The target is the protein-export protein SecB, from Pseudomonadota.

Target sequence: MEEKNKENSKYQIIANYVKDLSFEIPSPDCFVDAAQNLGKYETKVDISNKPLKNGMLELNCKLIFEAPKEVQNRIHAEACLAVIFKITDTELKAEEVKRIILAEIPDLYAKKLTDLITELFQKSGFKEFKFKKEIKFKELYEQQSASLTQKH

Starting nanobody, numbered sequentially along its chain: QVQLQESGGGLVQAGGSLRLSCTTSGFGSSMFGVSWFRQAPGEEREFVGAIEWILGSTYYADSVKGRFTISRDNAKNTFYLQMNSLKTEDTAVYYCAAVSLFARDFRDADYWGQGTQVTVSS

Predicted complex (target, then binder):
């Protein structure tokens, strides 16, 4: 299936790419413990934005899937997508610009983020792994929070 | 870490002009803009205006509209408050403050400078 760039009267997506992907099972104990403890793992999201040249912007949408600190033998899983875009409606108010960066664009890529992590787990012997809940950045934005911890 | 430092304050006669600078460092990907505030002795801190980093849009309190202008020097990560037609009621300590993407509005600043005194004499 060919991916389509989203275009509308407010912004134009130019490109997206996997900026960073980290998946570590440092020892057999980490693998075995995860088999028993994935239900305790938490999903954290982080969004950042960096102006580039010529009015372009780099949005970094990161998903971190990690065990709580009390779990000693942990798997580390993290994915970051970069989305290059441009605001095309220069009369947008600050609230509208923030909604685009923190909610609208991230929601277009939420499934891609979770799919990346899901595939890594499944190829590493966790064949039934999947996220229980969709990440909805609009909901996080309405709560005025940049980071939200969600139970797996 | 985000740091902000104001400069350019001083004594000026009513009707005069003054330009304040806000030099920033450690501005990361999650910063959205800079706000200017002022506080006169015995009064609550008052929003003056702001500039956001994405489109460069500026916002001003009614008390300063048409007299004050906020701008940015992209090469130095420096923000300016140009104050024209100054009045004695503009006398205050002026602060610049960083506003993150996650702030509810420009009054909800996360990091503050130490302030610079502006005194307008009649």
């Amino acid at each position: 299936m060919e991916e389509k760039n989203k275009e509308n009267s407010k912004y134009q997506i130019i490109a997206n790419y996997v900026k960073d992907l980290s998946f570590e099972i440092p020892s057999p104990d980490c693998f075995v413990d995860a088999a028993q403890n994935l239900g305790k793992y938490e999903t954290k999201v982080d969004i950042s934005n960096k102006p580039l040249k010529n009015g372009m912007l780099e949005l970094n949408c990161k998903l971190i899937f990690e065990a709580p600190k009390e779990v000693q033998n942990r798997i580390h899983a993290e994915a970051c997508l970069a989305v290059i875009f441009k605001i095309t409606d220069t009369e947008l108010k600050a609230e509208e610009v923030k909604r685009i960066i923190l909610a609208e664009i991230p929601d277009l890529y939420a499934k891609k983020l979770t799919d990346l992590i899901t595939e890594l787990f499944q190829k590493s012997g966790f064949k039934e792994f999947k996220f229980k809940k969709e990440i909805k950045f609009k909901e996080l934005y309405e709560q005025q929070s940049a980071s939200l911890t969600q139970k797996h | 870490q985000v740091q902000l430092q104001e400069s350019g304050g001083g004594l000026v006669q009513a009707g005069g002009s003054l330009r304040l600078s806000c030099t920033t460092s450690g501005f990361g990907s999650s910063m959205f803009g800079v706000s200017w505030f002022r506080q006169a002795p015995g009064e609550e801190r008052e929003f003056v205006g702001a500039i956001e980093w994405i489109l460069g849009s500026t916002y001003y309190a009614d008390s300063v509209k048409g007299r004050f202008t906020i701008s940015r020097d992209n090469a130095k990560n420096t923000f300016y408050l140009q104050m024209n037609s100054l009045k004695t009621e503009d006398t205050a300590v002026y602060y610049c403050a960083a506003v993150s993407l996650f702030a509810r509005d420009f009054r909800d600043a996360d990091y503050w400078g130490q302030g610079t005194q502006v005194t307008v004499s009649s």

All structures and binding effects described here are computed predictions, and none has been measured.

Q: Round 1 makes the substitution F106I in the nanobody's CDR3. How does it compare with the starting design?

A: It brings a large predicted loss. Binder F106 rests against A94 in a target helix, whereas with isoleucine the model cannot place the nanobody reliably. The broad aromatic ring may cover the small alanine, or support its own loop, better than a branched side chain can. The starting design remains the incumbent, the best so far.

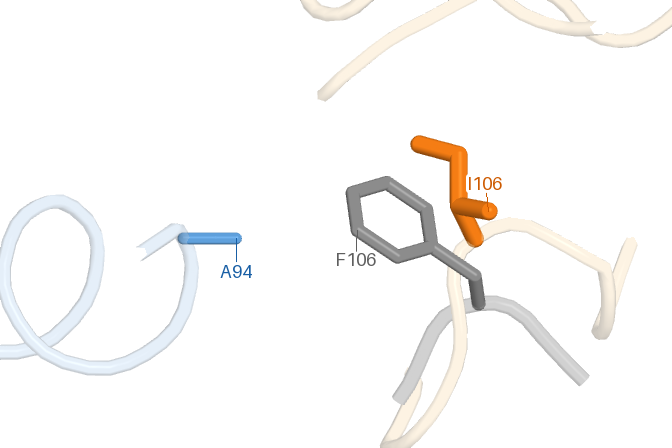
F106I beside target A94, with the old side chain in gray, the new one in orange and target residues in blue. Here and below, any dashes link polar atoms that lie close in one sampled model; some don't hold up in repeat predictions, and the text doesn't count them.

Q: Round 2 tries R104L, also in CDR3. What happens?

A: The substitution is predicted to impair binding and is dropped. The arginine lies against target Q144. Leucine instead touches target L148 and H152, and its backbone hydrogen-bonds to target K98. These new contacts do not explain the loss, a reminder that added contacts need not make a better design.

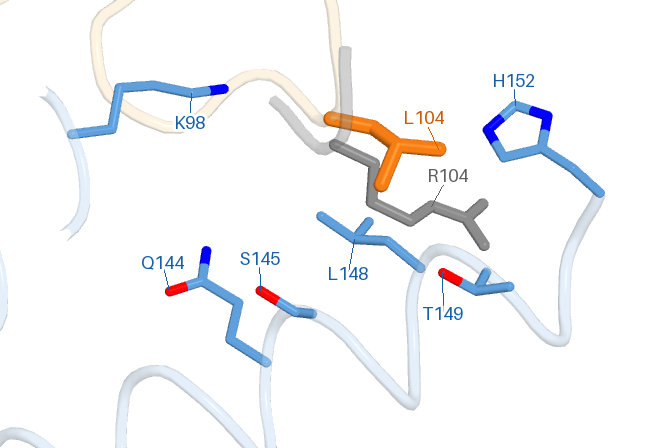
R104L with target K98, Q144, L148 and H152.

Q: What does L55A, in CDR2, do in round 3?

A: The predicted effect is strongly negative. Binder L55 nestles among target I87, T90 and V97, and the alanine variant has no dependable bound arrangement. Cutting leucine back to a methyl group probably leaves this largely nonpolar patch unfilled. Leucine stays.

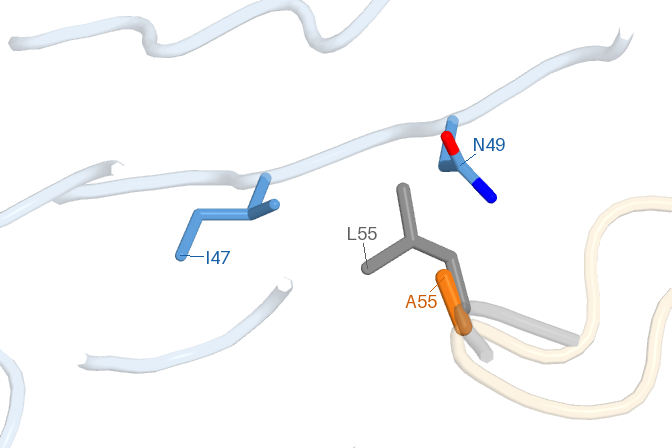
L55A, with the old binder laid onto the new pose, and target I47 and N49.

Q: Round 4 tests R104Q. How does glutamine fare?

A: This variant is less likely to bind, by the model, and is set aside. Glutamine touches target Q144 just as arginine does. It is shorter and uncharged, but the contacts do not reveal whether either difference matters.

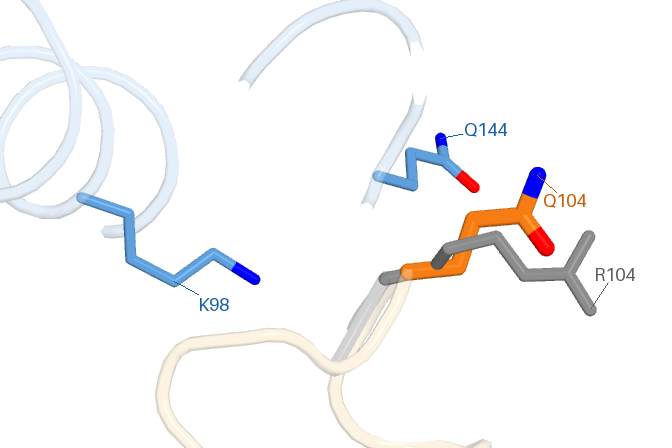
R104Q with target K98 and Q144.

Q: Round 5 moves to CDR1 with S29A. What is the effect?

A: Predicted binding is about the same, so the incumbent stands. Binder S29 touches N49 in a target strand, and their backbones share a hydrogen bond. Alanine sits against neighboring target S48 instead, suggesting that the serine hydroxyl contributes little.

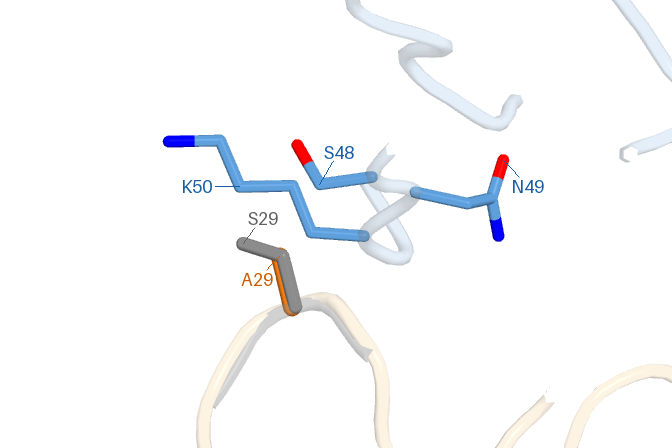
S29A with target S48, N49 and K50.

Q: In round 6, what follows from R104F?

A: It is predicted to diminish binding. Where arginine meets target Q144, the phenylalanine variant gives a complex too uncertain for its contacts to be read, so the cause is unclear. Arginine is retained.

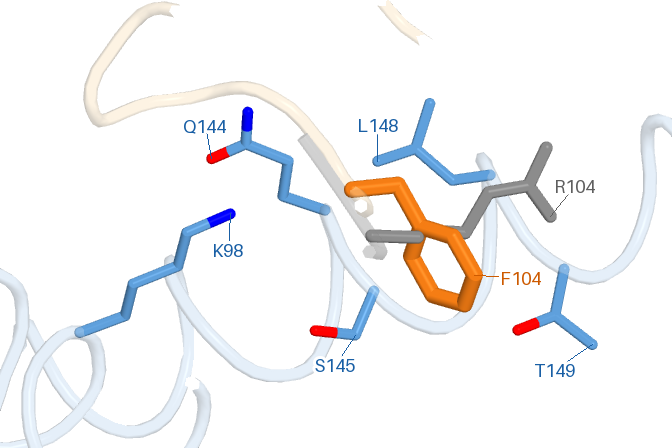
R104F with target K98, Q144 and L148.

Q: Round 7 introduces W53V in CDR2. How does the design respond?

A: The result is a predicted gain. The tryptophan leans on target P51, while valine makes no consistent contact with the target. A lost contact does not explain the gain, though a smaller side chain might let binder I54 and L55 settle more comfortably. W53V is carried forward in the new incumbent.

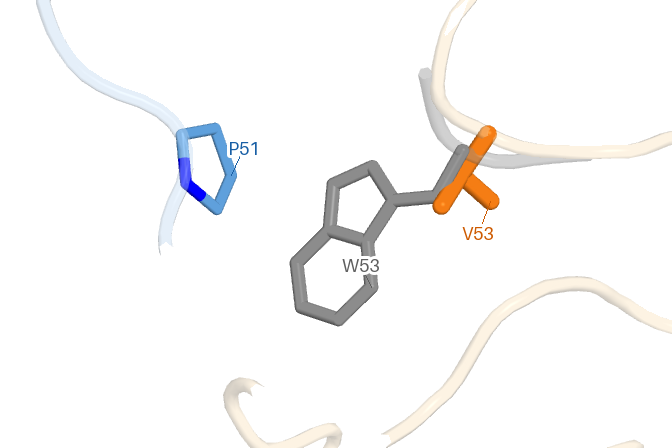
W53V with target P51.

Q: Round 8 adds L55N to this incumbent. What is the outcome?

A: Binding is predicted to be greatly impaired, and the substitution is discarded. The leucine here touches target I87, T90, L92 and V97; with asparagine, no trustworthy placement emerges. Asparagine is close to leucine in size but polar, so this patch appears to need nonpolar character as well as bulk.

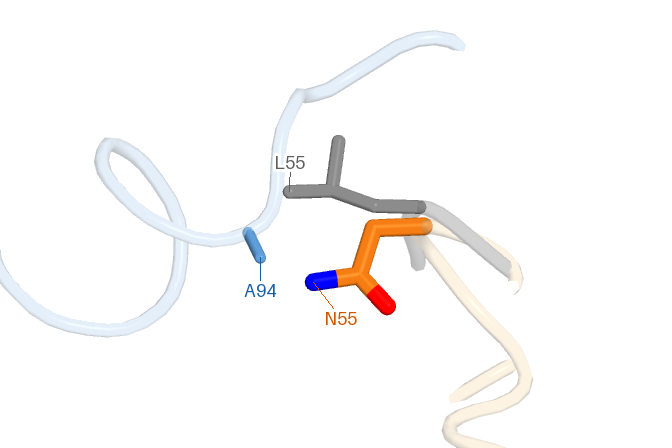
L55N, with the old binder laid onto the new pose, and target A94.

Q: What about I54A, next door in CDR2, in round 9?

A: The predicted loss is large. Binder I54 reaches target L57, V97 and I101, a hydrophobic cluster spanning a strand and a helix. Alanine keeps only L57. Binder S29 picks up target S48 and binder V53 picks up target P51, but these apparently cannot replace the packing against the helix. Isoleucine stays.

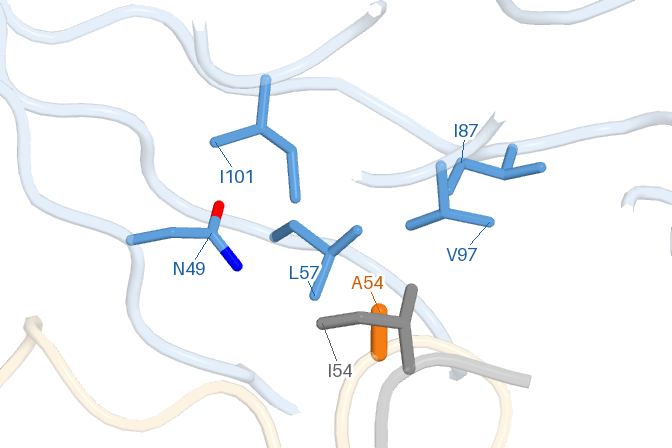
I54A with target L57, V97 and I101.

Q: Round 10 tries S29R. What does arginine do here?

A: The predicted effect is neutral, and the incumbent holds. Its S29 touches target K50. Arginine meets target S48 and forms a backbone hydrogen bond with target N49, but brings its positive charge near target K62. Elsewhere, the backbone of binder F102 gains a hydrogen bond to target Q144, and binder R104 reaches target L148. The additions and the repulsion may offset each other.

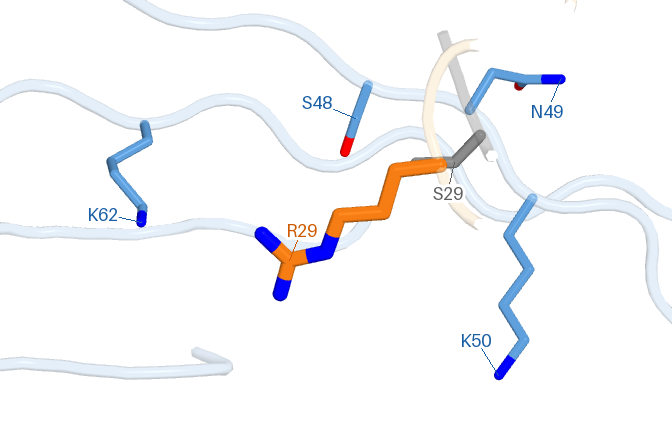
S29R with target S48, N49, K50 and K62.

Q: Round 11 places L101D in CDR3. How does it compare?

A: The design becomes far less likely to bind, by the model. Binder L101 lies against I101 and L102 of the target helix, and the aspartate variant cannot be positioned with any certainty. A carboxylate would probably have to shed water against these nonpolar side chains with little in return. Leucine is kept.

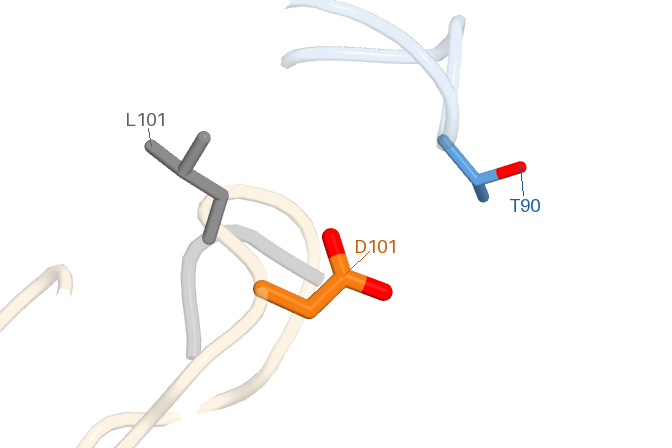
L101D, with the old binder laid onto the new pose, and target T90.

Q: What comes of S30H, in CDR1, in round 12?

A: It is predicted to boost binding. The serine only grazes target I47, S48 and N49. Histidine lies against target D46 and S48 and hydrogen-bonds to D46, so its longer reach and polar ring plausibly suit this strand. Some contacts lapse: binder S29 with target K50, binder F32 with target V97, and binder L101 with target I101. The incumbent now carries W53V and S30H.

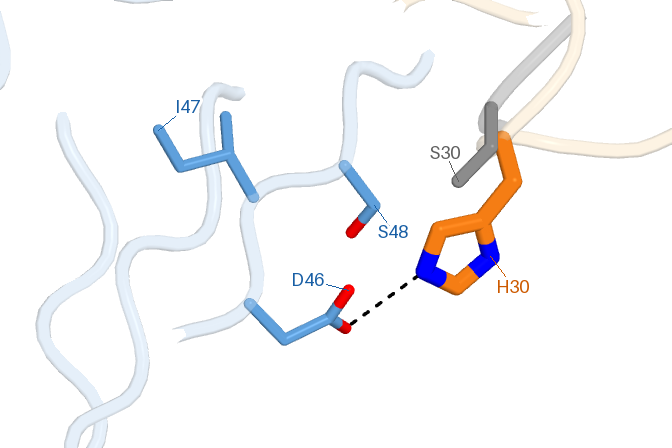
S30H with target D46, I47 and S48.

Q: Round 13 tests L55R. What does the model make of it?

A: It predicts a large loss, so leucine remains. Arginine keeps the leucine's contacts with target I87 and V97, gives up T90, and touches L92 while hydrogen-bonding to its backbone. Meanwhile, binder Y59 loses its hold on target A94, and binder H30 no longer rests against target D46. Fitting a long, charged side chain into this nonpolar patch seems to disturb the wider interface.

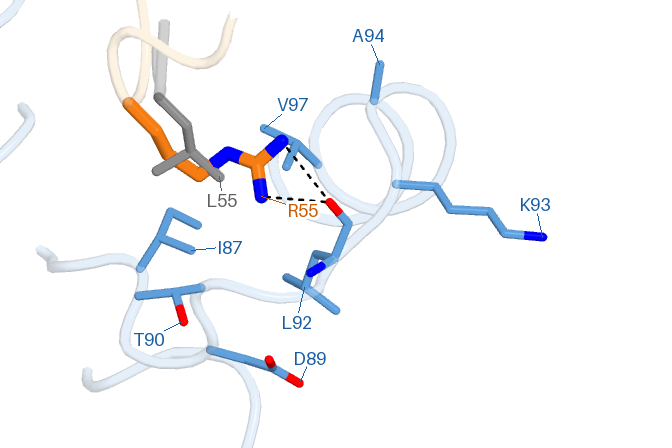
L55R with target I87, T90, L92, A94 and V97.

Q: In round 14, how does S29D fare?

A: Predicted binding is essentially unchanged, and the substitution is not adopted. Aspartate preserves the serine's backbone hydrogen bond and contact with target N49, while trading target S48 for K50. Alanine, arginine and aspartate have all been tolerated, which suggests that side-chain chemistry matters little here.

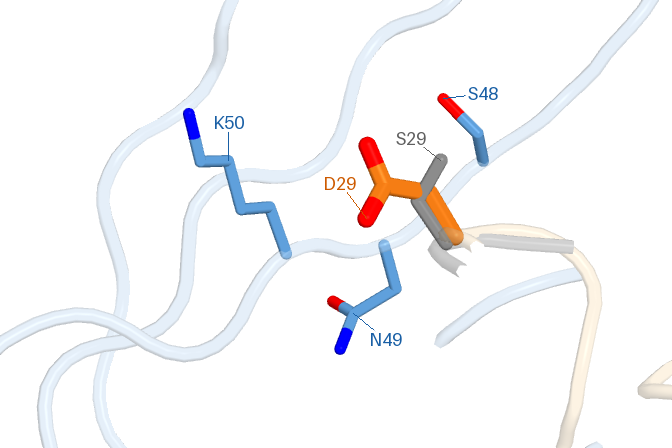
S29D with target S48, N49 and K50.

Q: Round 15 makes Y59I in CDR2. What is the result?

A: The predicted effect is negative. Binder Y59 rests on target A94 and hydrogen-bonds to its backbone, whereas isoleucine has no lasting contact with the target. The likely reason is that isoleucine lacks both the reach and the hydroxyl of tyrosine. The incumbent is unchanged.

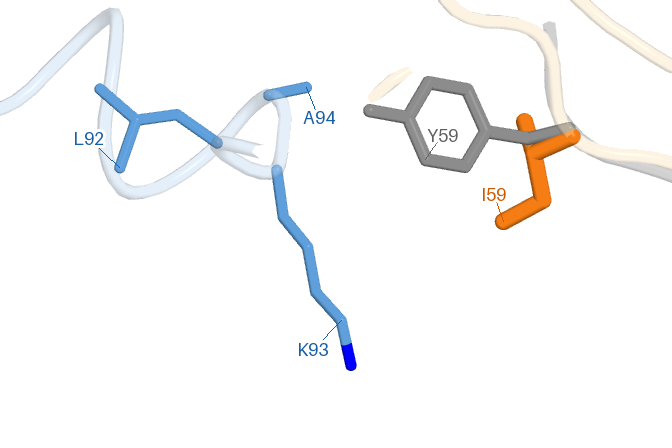
Y59I with target L92, K93 and A94.

Q: What happens with R104I in round 16?

A: The design is about as likely to bind, by the model, and arginine stays. Isoleucine touches target L148 in place of Q144, and binder S29 regains target K50. A positive charge therefore seems dispensable in this setting. Leucine, glutamine and phenylalanine were tried before W53V and S30H, so the different outcome could reflect either side-chain shape or the changed background.

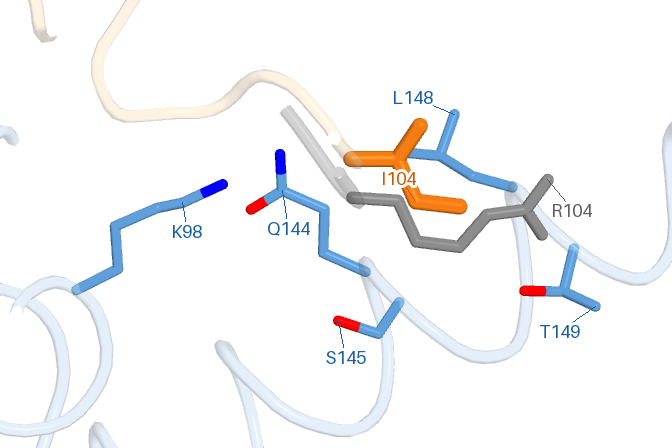
R104I with target K98, Q144 and L148.

Q: Round 17 tries H30N. How does asparagine compare with histidine?

A: There is no clear predicted gain or loss, so histidine is retained. Asparagine gives up target D46 but keeps S48, and hydrogen-bonds to the backbone of target N49 through both its side chain and its own backbone. Binder F32, L55 and L101 gain contact with target V97, L92 and I101, respectively. Binder S29 loses its hydrogen bond with target N49, and binder R104 leaves target Q144. This looks like a comparable way of holding the same strand.

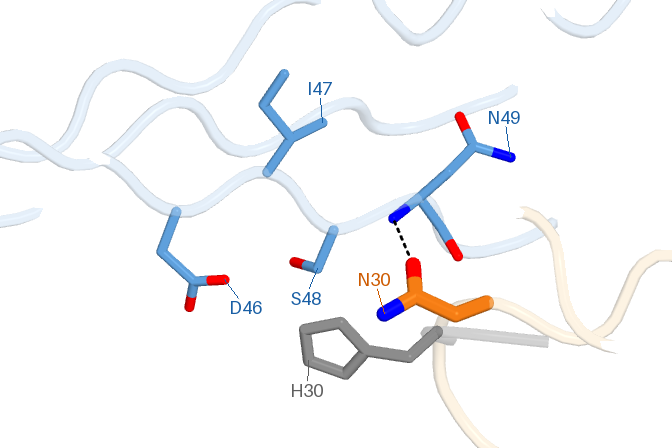
H30N with target D46, S48 and N49.

The best design overall carries W53V and S30H: QVQLQESGGGLVQAGGSLRLSCTTSGFGSHMFGVSWFRQAPGEEREFVGAIEVILGSTYYADSVKGRFTISRDNAKNTFYLQMNSLKTEDTAVYYCAAVSLFARDFRDADYWGQGTQVTVSS

It shows a large predicted gain over the starting nanobody, with moderate confidence in the modelled interface.

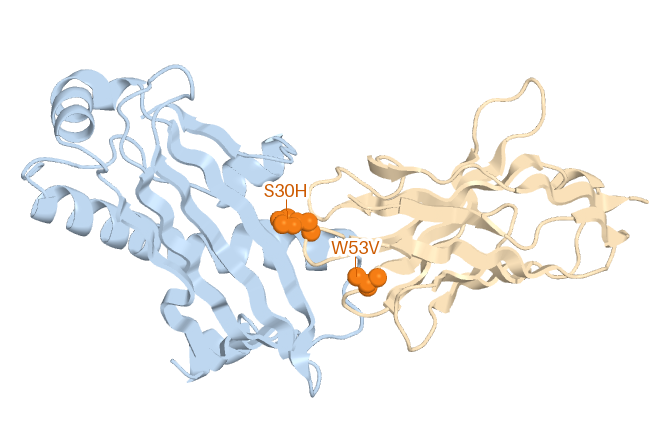
The whole final complex, with the target in pale blue, the binder in pale orange and the W53V and S30H side chains as orange spheres.

Against SecB, the predictions favor a hydrophobic core with polar contacts around it. Binder I54 and L55 supply sizeable aliphatic side chains for the surface formed by target L57, I87, V97 and I101. Binder F106 and Y59 are favored as aromatics beside target A94, with the tyrosine also bonding to the backbone. Leucine is strongly preferred to aspartate at binder position 101, although in the final model it lies by target S48, so its exact role is uncertain.

Along the target strand from D46 to N49, the predictions favor a hydrogen-bonding side chain larger than serine at binder position 30, either histidine or asparagine, while position 29 accepts varied chemistry. Valine is preferred to tryptophan at binder position 53. At position 104, nothing tried surpasses arginine, and only isoleucine matches it. The changes predicted to cost most, and so the ones to avoid, are shrinking binder I54 or L55 to alanine, making L55 polar or charged, putting aspartate at L101, and exchanging the ring of F106 for isoleucine.